Biochemist: The target is a protein containing an RNA polymerase alpha subunit C-terminal domain. What is the site like?

Structural biologist: It is mostly helical, with acidic and amide side chains beside aromatic and aliphatic ones. The structures and binding effects we discuss are all computed, not measured.

Biochemist: The target sequence is: MRATLTREELFLLRTPVGNLPASRKLRRGCAQMGFRTLQEIMELGWGKLIHQQGFTYRWMNELTALLEQYQLLHLLQANPSADYR

The starting antibody Fv is: VH: DVQLQESGPSLVKPSQTLSLTCSVTGDSITRDSWSWIRKFPGNRLEYMGYVNVFGSARYNPSLKSRISITRDTSKNQYYLDLNSVTTEDTATYYCANLRRDYWGQGTLVTVSA VL: DIVLTQSPATLSVTPGNSVSLSCRASQSVINLLHWYQQKSHESPRLLIKYASTRVSGIPSRFSGSGSGTDFTLSINSVETEDFGMYFCQQLYSVHRTFGGGTKLEIK

In silico complex, binder last:
Amino acid sequence: MRATLTREELFLLRTPVGNLPASRKLRRGCAQMGFRTLQEIMELGWGKLIHQQGFTYRWMNELTALLEQYQLLHLLQANPSADYR
Amino acid sequence: DVQLQESGPSLVKPSQTLSLTCSVTGDSITRDSWSWIRKFPGNRLEYMGYVNVFGSARYNPSLKSRISITRDTSKNQYYLDLNSVTTEDTATYYCANLRRDYWGQGTLVTVSA
Amino acid sequence: DIVLTQSPATLSVTPGNSVSLSCRASQSVINLLHWYQQKSHESPRLLIKYASTRVSGIPSRFSGSGSGTDFTLSINSVETEDFGMYFCQQLYSVHRTFGGGTKLEIK
């Protein structure tokens, strides 16, 4: 992760999605697409994320709501460059 | 049912610190993030910053070191301090939980000599 | 900062007619754009979240579309209670920004 994150924020990103207060739709979509943690999603970037098999905007809305709650939404970038990986 | 209420002075002199309180009822402020927004004369809205679920704050760069957003979880309140105000800081100030679309009623703060 | 440019600044409409309000972002925000309504002496109210998702309780005459940089709020058959200010807001960057607003007024 390229942003300076607190210990609590970094822990959150590394916590399995099944252990987060994530909606059932978010957890199910993550399982279907093979994402275990939010960190894996952030490293991919939304530019590639929207092309993942199983992606839906309804799932994306659940993801963004959870990230919004923790003010981490800005970490989801379109194309994580070498600076973003 | 969640309610937000701004309180503080309606008139502040230039160079002073504008201090506002948002009192939240109906939910704990520790489980979400909470924001301050202001509306200038002429209907322009400016996002000022937030305090997050962990108590960390981030601010609009245009406000730089003039702004501080803090919270007191025992009182279920969060605060705005804006230092060194000028007449350009005259605005209606809102506290809000933007994710859930909860807003206070807004409080007009006039900065005048 | 991500700049949101709303047009037109003012839109005069006769009730019953339909209108479209534009919001253009200076860079892609994917679908992370909200639409707010603010009537005189009221706090803003969220109408559409994530470009196209109508908030519960918002009349079906409101709809949102677009992604990336170009977004539209459509109001079919404008009613008298719809007059007021409309703002777009992006939440893609660390600091949310609002557009300059479109005033919807009676013709």

Numbering runs sequentially along each chain. Antibody residues carry VH or VL, and the rest are the target's. Does VH Phe54→Pro + VL Ile30→Tyr + VL Tyr92→Asn improve or worsen predicted binding?

Structural biologist: It worsens it greatly, leaving no reliable pose. In the incumbent, our best design so far, VH Phe54 rests against Glu8, Glu9 and Tyr70, while VL Ile30 and VL Tyr92 meet Trp46. Two separate patches change, so blame can't be assigned.

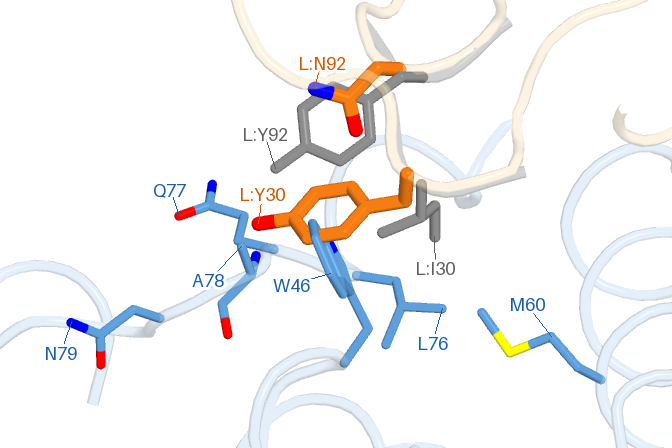
VL Tyr92→Asn and VL Ile30→Tyr, laid onto the earlier pose near Trp46 and Ala78, with old side chains gray, new ones orange and target residues blue. Throughout, dashed lines are the polar contacts of just the one model drawn; a bond that most other predictions lack is treated as absent in the text.

Biochemist: Any binding penalty from VH Phe54→Tyr + VL Leu32→Pro?

Structural biologist: Yes, a large predicted one, and this mutant can't be placed with confidence either. VL Leu32 normally lies against Thr64 and Leu73. Proline might distort CDR-L1, or the added hydroxyl might fit poorly near Glu8 and Glu9.

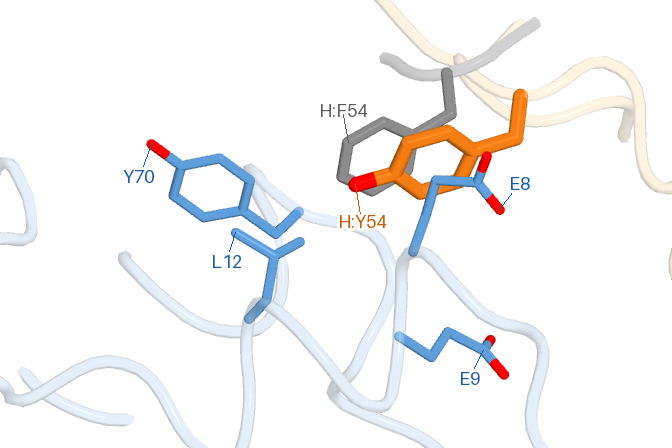
VH Phe54→Tyr with Glu8, Glu9, Leu12 and Tyr70.

Biochemist: Does VH Tyr50→Gln + VH Leu98→Asn + VL Tyr50→Thr make the association less stable?

Structural biologist: Yes, in the model. VH Gln50 still meets Gln71, and VH Asn98 settles against Glu68. But VL Thr50 trades tyrosine's Thr64 packing and Glu68 hydrogen bond for a bond to Asn61, perhaps because it is too short. VH Ser33 and VH Arg99 lose packing too.

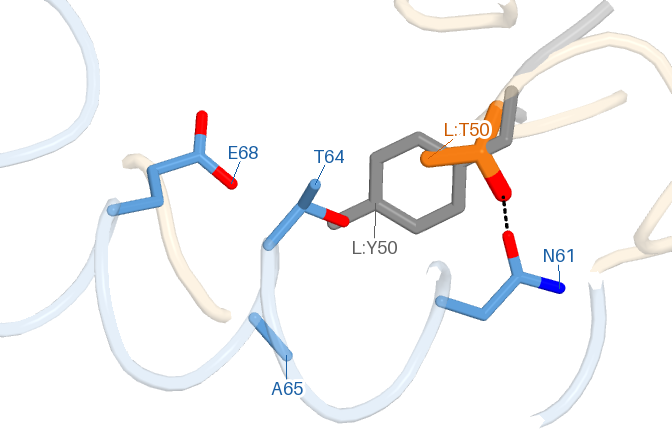
VL Tyr50→Thr with Asn61, Thr64 and Glu68.

Biochemist: Which way does affinity move with VH Arg58→His + VL Tyr92→Met?

Structural biologist: Sharply downward, by prediction, with no dependable pose. VH Arg58 only grazes the target in the incumbent, whereas VL Tyr92 hydrogen-bonds to Trp46 and the Ala78 backbone. Methionine lacks the hydroxyl and ring, making it the likelier culprit, though that is unproven.

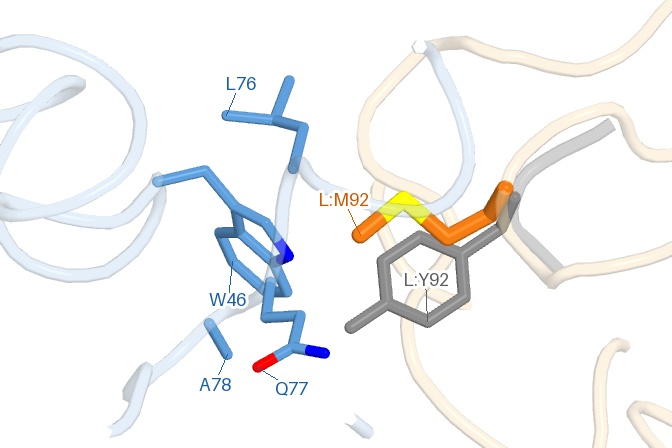
VL Tyr92→Met with Trp46, Leu76 and Ala78.

Biochemist: Is binding better or worse with VL Ser28→Glu + VL Arg96→Leu?

Structural biologist: It's predicted to be far worse, and the docking becomes uncertain. Leucine can't reproduce VL Arg96's salt bridge to Glu68, and glutamate puts a charge where VL Ser28 touches Trp46. Either could matter.

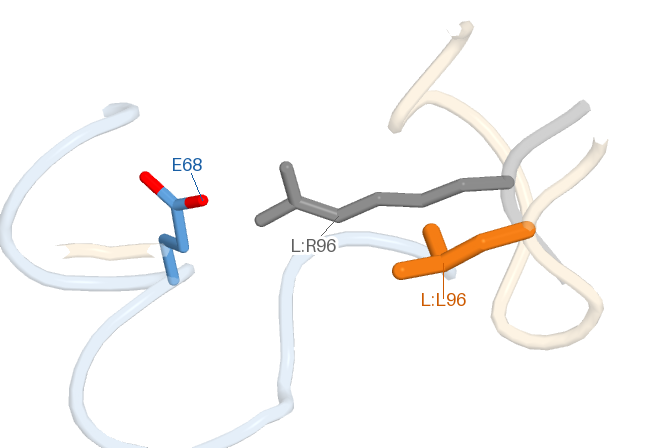
VL Arg96→Leu with Glu68.

Biochemist: Is there a cost to VH Ser33→Tyr + VH Tyr50→Asn + VH Asn52→Met?

Structural biologist: None; it's a large predicted bonus, and this becomes the incumbent. Where serine reached only Gln71, VH Tyr33 spans Glu68, Gln69 and Gln71, hydrogen-bonding to Glu68. VH Asn50 replaces ring packing with a hydrogen bond to Gln71. VH Met52 gives up asparagine's bond to Glu9 but stays against Gln71.

Elsewhere, VH Arg58 gains a bond to the Gln71 backbone and VL Tyr92 meets Leu73, though VH Phe54 leaves Tyr70. Shrinking VH position 50 may make room for the new ring, but the credit belongs to the set.

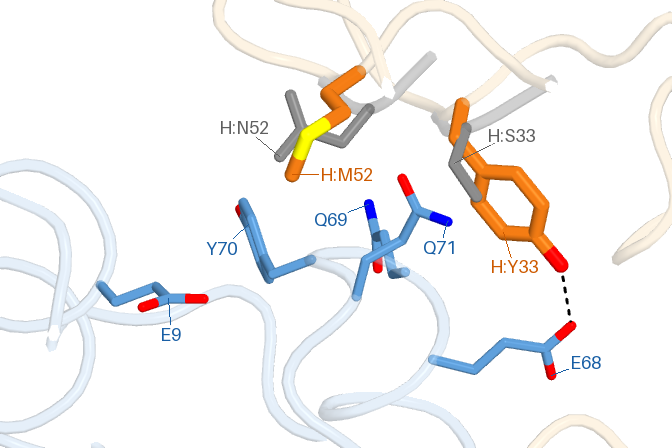
VH Ser33→Tyr and VH Asn52→Met with Glu9, Glu68, Gln69 and Gln71.

Biochemist: Is the complex less stable with VH Arg58→Thr + VL Tyr92→Gln?

Structural biologist: Yes, much less, as modelled. VH Arg58 now forms a salt bridge with Glu9 besides holding Gln71; short, neutral threonine merely brushes Gln71. VL Gln92 bonds to the His74 backbone but loses tyrosine's packing on Leu73 and His74 and its bond to the Leu76 backbone.

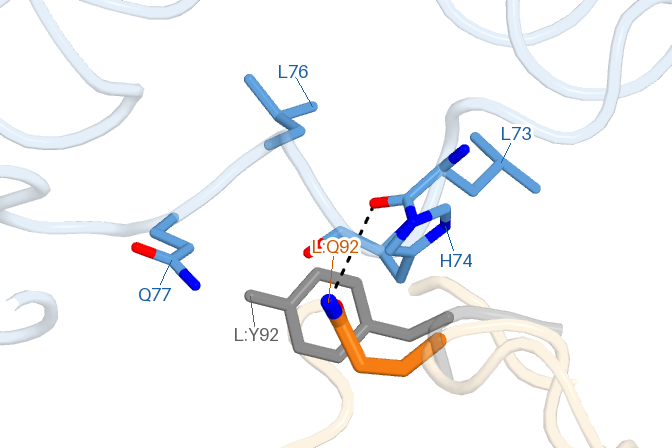
VL Tyr92→Gln with Leu73, His74 and Leu76.

Biochemist: Where does affinity go with VL Asn31→Arg?

Structural biologist: Nowhere much; the prediction stays put, and so does the incumbent. The asparagine has no persistent target contact here. Arginine reaches Tyr57, but that extra touch apparently adds little.

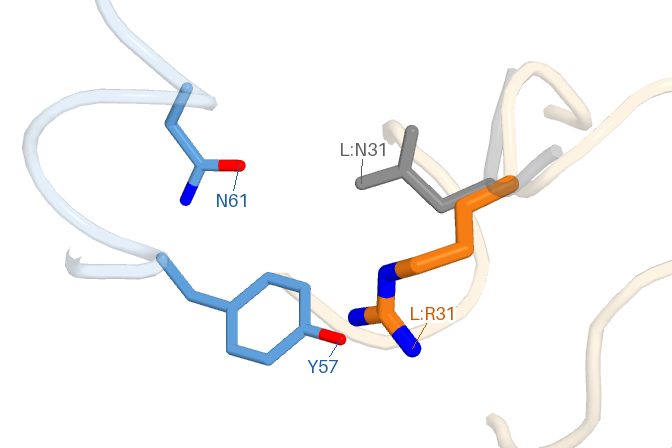
VL Asn31→Arg with Tyr57 and Asn61.

Biochemist: Does VH Arg99→His + VL His34→Lys help or hurt binding?

Structural biologist: It helps in the prediction, and both mutations carry forward. VH His99 keeps arginine's packing against Glu68 and Gln69 and adds a hydrogen bond to the Ala65 backbone. VL His34 hardly reached Glu68, while the longer, positive lysine forms a salt bridge with it. Either or both may supply the gain.

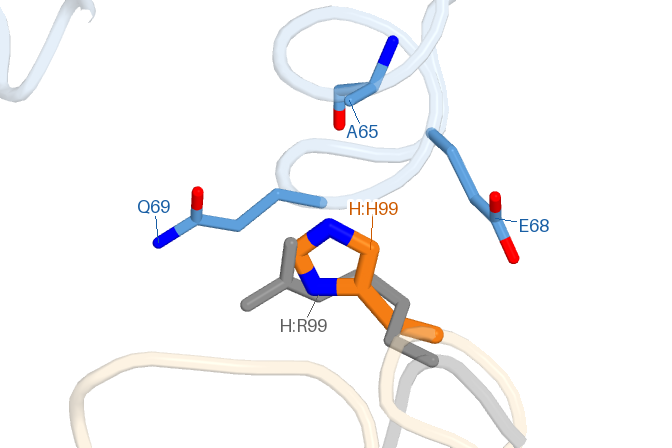
VH Arg99→His with Ala65, Glu68 and Gln69.

Biochemist: Any penalty from VL Ile30→Pro + VL Leu91→Pro?

Structural biologist: Yes, a heavy computed penalty. VL Pro30 keeps Trp46 but loses Leu76, and VL Pro91 keeps Leu73 but loses Glu68. The hydrogen bonds from VL Tyr50 to Glu68 and VL Thr53 to Asn61 also go. New packing elsewhere doesn't appear to compensate.

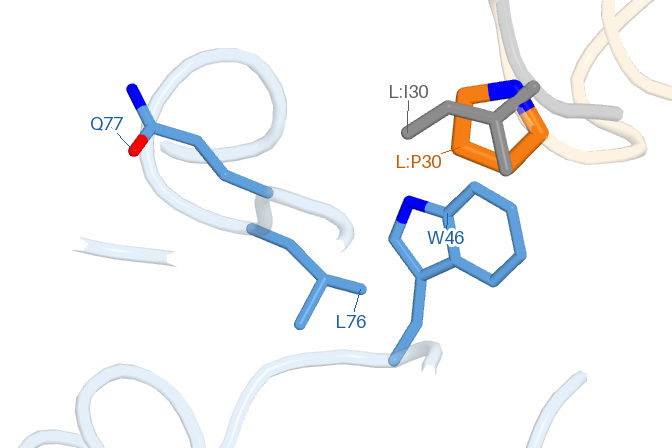
VL Ile30→Pro with Trp46 and Leu76.

Biochemist: Does VH Asn50→Tyr + VH His99→Arg + VL Tyr92→Asn destabilize the association?

Structural biologist: Severely, according to the model, which finds no trustworthy pose. The two VH reversions remove the side chains bonding to Gln71 and the Ala65 backbone, and VL position 92 loses the ring that covers Leu73 and His74. The restored tyrosine might also crowd VH Tyr33.

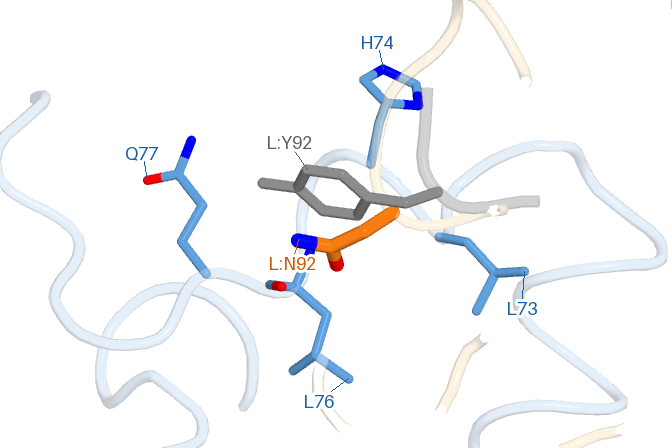
VL Tyr92→Asn with Leu73, His74 and Leu76.

Biochemist: Which direction does affinity take with VH Phe54→Met + VL Leu91→Pro?

Structural biologist: Downward, in the prediction. Methionine extends phenylalanine's Glu8 contact to Phe11 and Leu12. However, VL Pro91 again lets go of Glu68, and the VL Tyr50 and VL Thr53 hydrogen bonds again vanish. That repetition points toward the proline, leaving methionine's own effect unknown.

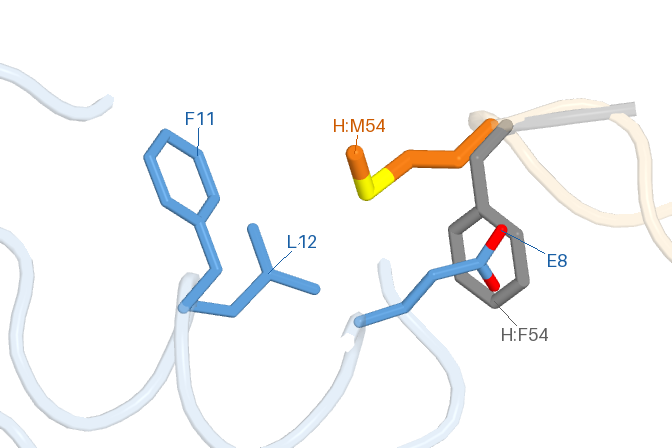
VH Phe54→Met with Glu8, Phe11 and Leu12.

Biochemist: Does VL Ile30→Thr improve or worsen binding?

Structural biologist: It worsens predicted binding. Isoleucine lies against Trp46 and Leu76, while the smaller, polar threonine holds neither steadily. The pose shifts, and VL Tyr92 loses its hold on Leu73 and His74. This hydrophobic contact seems to help seat the neighbouring loop.

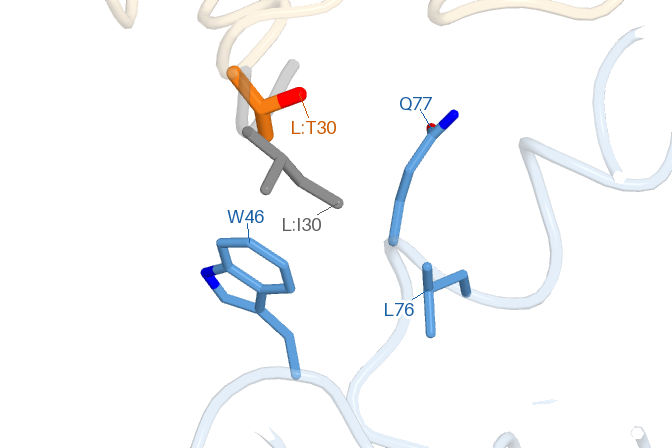
VL Ile30→Thr with Trp46 and Leu76.

Biochemist: Does binding pay a price for VH Leu98→Lys + VL Lys34→Thr?

Structural biologist: Yes, a steep predicted price, with no convincing pose. Threonine can't maintain the salt bridge to Glu68. Lysine at VH position 98, where leucine only skims Glu68, doesn't rescue the mutant, suggesting that the charge's placement matters.

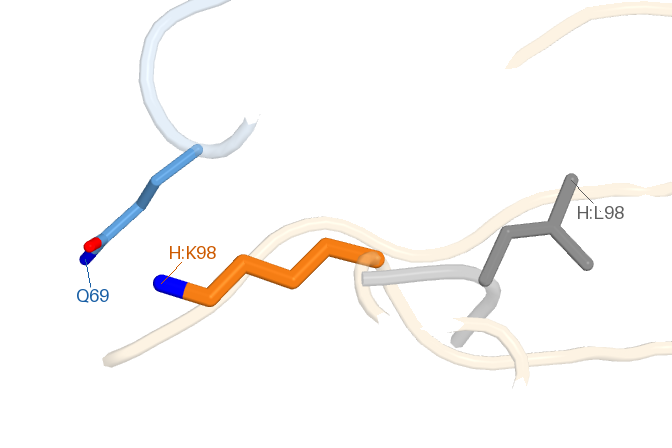
VH Leu98→Lys laid onto the earlier pose near Gln69.

Biochemist: Is the association less stable with VH Met52→Leu + VH Arg58→Ser + VL Leu91→Lys?

Structural biologist: Yes, far less by computation, and the pose is unresolved. Serine can't replace VH Arg58's links to Glu9 and Gln71, leucine reshapes another Gln71 neighbour, and lysine brings charge toward hydrophobic Leu73. Their effects can't be separated.

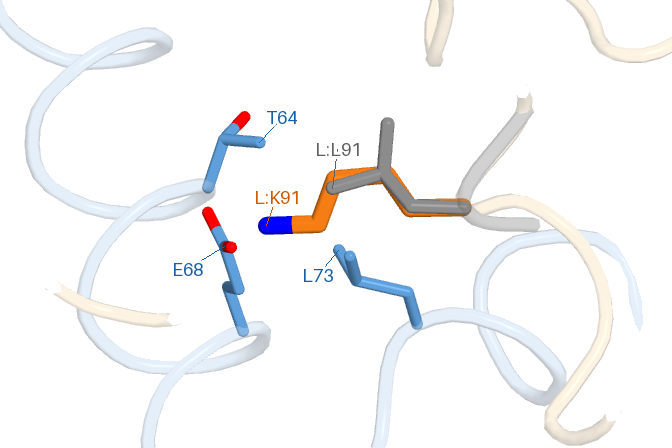
VL Leu91→Lys laid onto the earlier pose near Thr64, Glu68 and Leu73.

Biochemist: How does affinity move with VL Leu91→Met?

Structural biologist: Predicted affinity falls a long way. Leucine touches both Glu68 and Leu73, but methionine retains only Glu68. As with proline, the VL Tyr50 and VL Thr53 hydrogen bonds disappear. Hydrophobicity alone seems insufficient; leucine's branched shape probably matters.

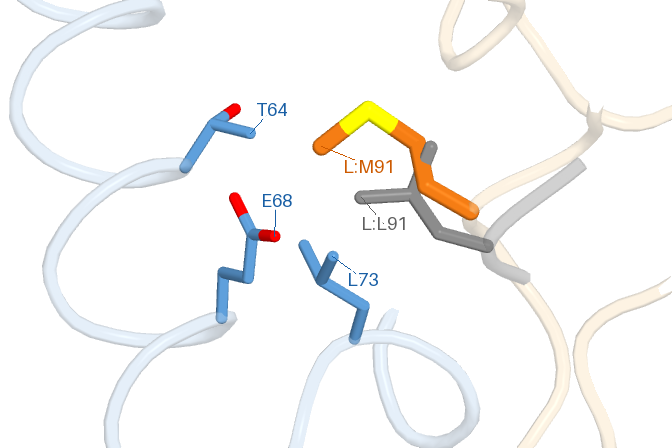
VL Leu91→Met with Thr64, Glu68 and Leu73.

Biochemist: Does VL Arg96→Asn strengthen or weaken binding?

Structural biologist: It strengthens it in the model, giving a new incumbent. By now the arginine only brushes Glu68 and Gln71, and asparagine just brushes Gln71, so the contacts don't explain the gain. With VL Lys34 pairing with Glu68, a bulky positive neighbour may be redundant. The earlier mutant carrying leucine here lacked that lysine and had a second mutation.

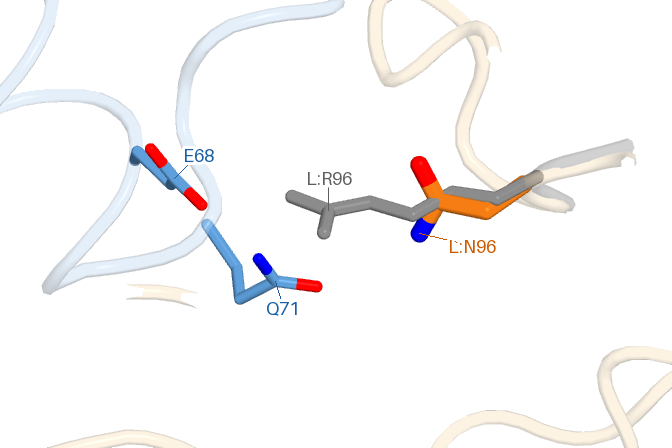
VL Arg96→Asn with Glu68 and Gln71.

Biochemist: Any binding penalty from VH Met52→Pro?

Structural biologist: Yes, one is predicted. Proline scarcely reaches Gln71, where methionine packs. VH Arg58 loses its bond to the Gln71 backbone, and VH Phe54 trades Phe11 for Tyr70. The rearranged contacts apparently don't make up for the looser hold on Gln71.

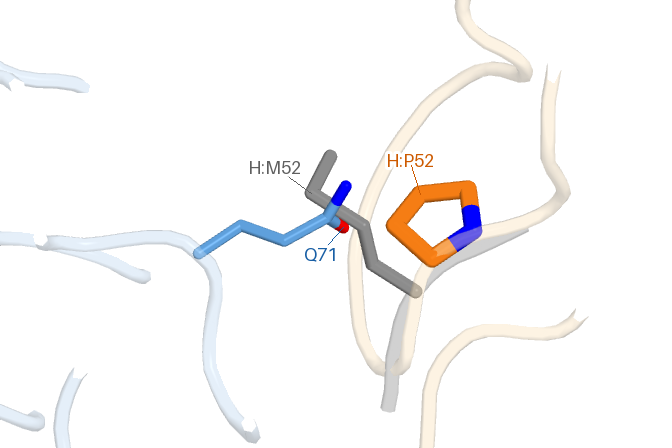
VH Met52→Pro with Gln71.

Biochemist: Which design comes out best overall?

Structural biologist: The one carrying VH Ser33→Tyr + VH Tyr50→Asn + VH Asn52→Met + VH Arg99→His + VL His34→Lys + VL Arg96→Asn. It has a confidently modelled interface and is predicted to bind far better than the start.

Its sequence is: VH: DVQLQESGPSLVKPSQTLSLTCSVTGDSITRDYWSWIRKFPGNRLEYMGNVMVFGSARYNPSLKSRISITRDTSKNQYYLDLNSVTTEDTATYYCANLHRDYWGQGTLVTVSA VL: DIVLTQSPATLSVTPGNSVSLSCRASQSVINLLKWYQQKSHESPRLLIKYASTRVSGIPSRFSGSGSGTDFTLSINSVETEDFGMYFCQQLYSVHNTFGGGTKLEIK

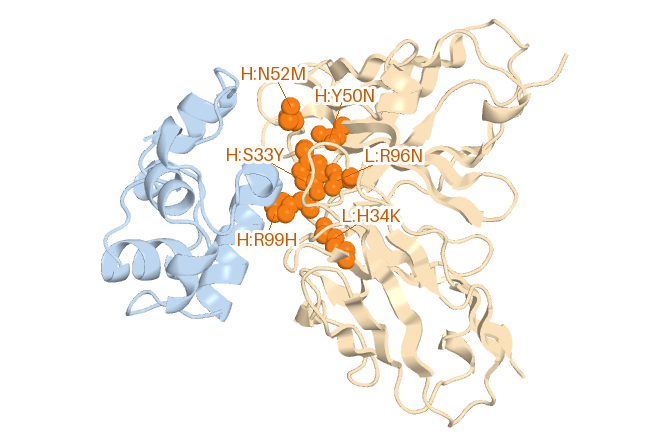
The whole final complex, with the target pale blue, the binder pale orange and side chains that differ from the start as orange spheres.

Biochemist: So what does this target want from a binder?

Structural biologist: The predictions favor surrounding Glu68 and Gln71 with both polar partners and packing. Glu68 takes a positive charge from VL Lys34 and hydrogen bonds from VH Tyr33 and VL Tyr50, with VH His99 alongside. Gln71 suits the small amide of VH Asn50, the long hydrophobic chain of VH Met52, and VH Arg58, which also pairs with Glu9.

On the hydrophobic patches, they favor branched aliphatic side chains: VL Ile30 against Trp46 and Leu76, and VL Leu91 against Leu73. The rings of VL Tyr92, over Leu73 and His74, and VH Phe54, by Phe11 and Leu12, look worth keeping, although neither is ever changed alone.

They argue against proline in these contact loops, a small polar residue at VL position 30, and even methionine at VL position 91. Extra positive charge is no general remedy either: arginine adds nothing evident at VL position 31, and once VL Lys34 is present, neutral asparagine is favored over arginine at VL position 96.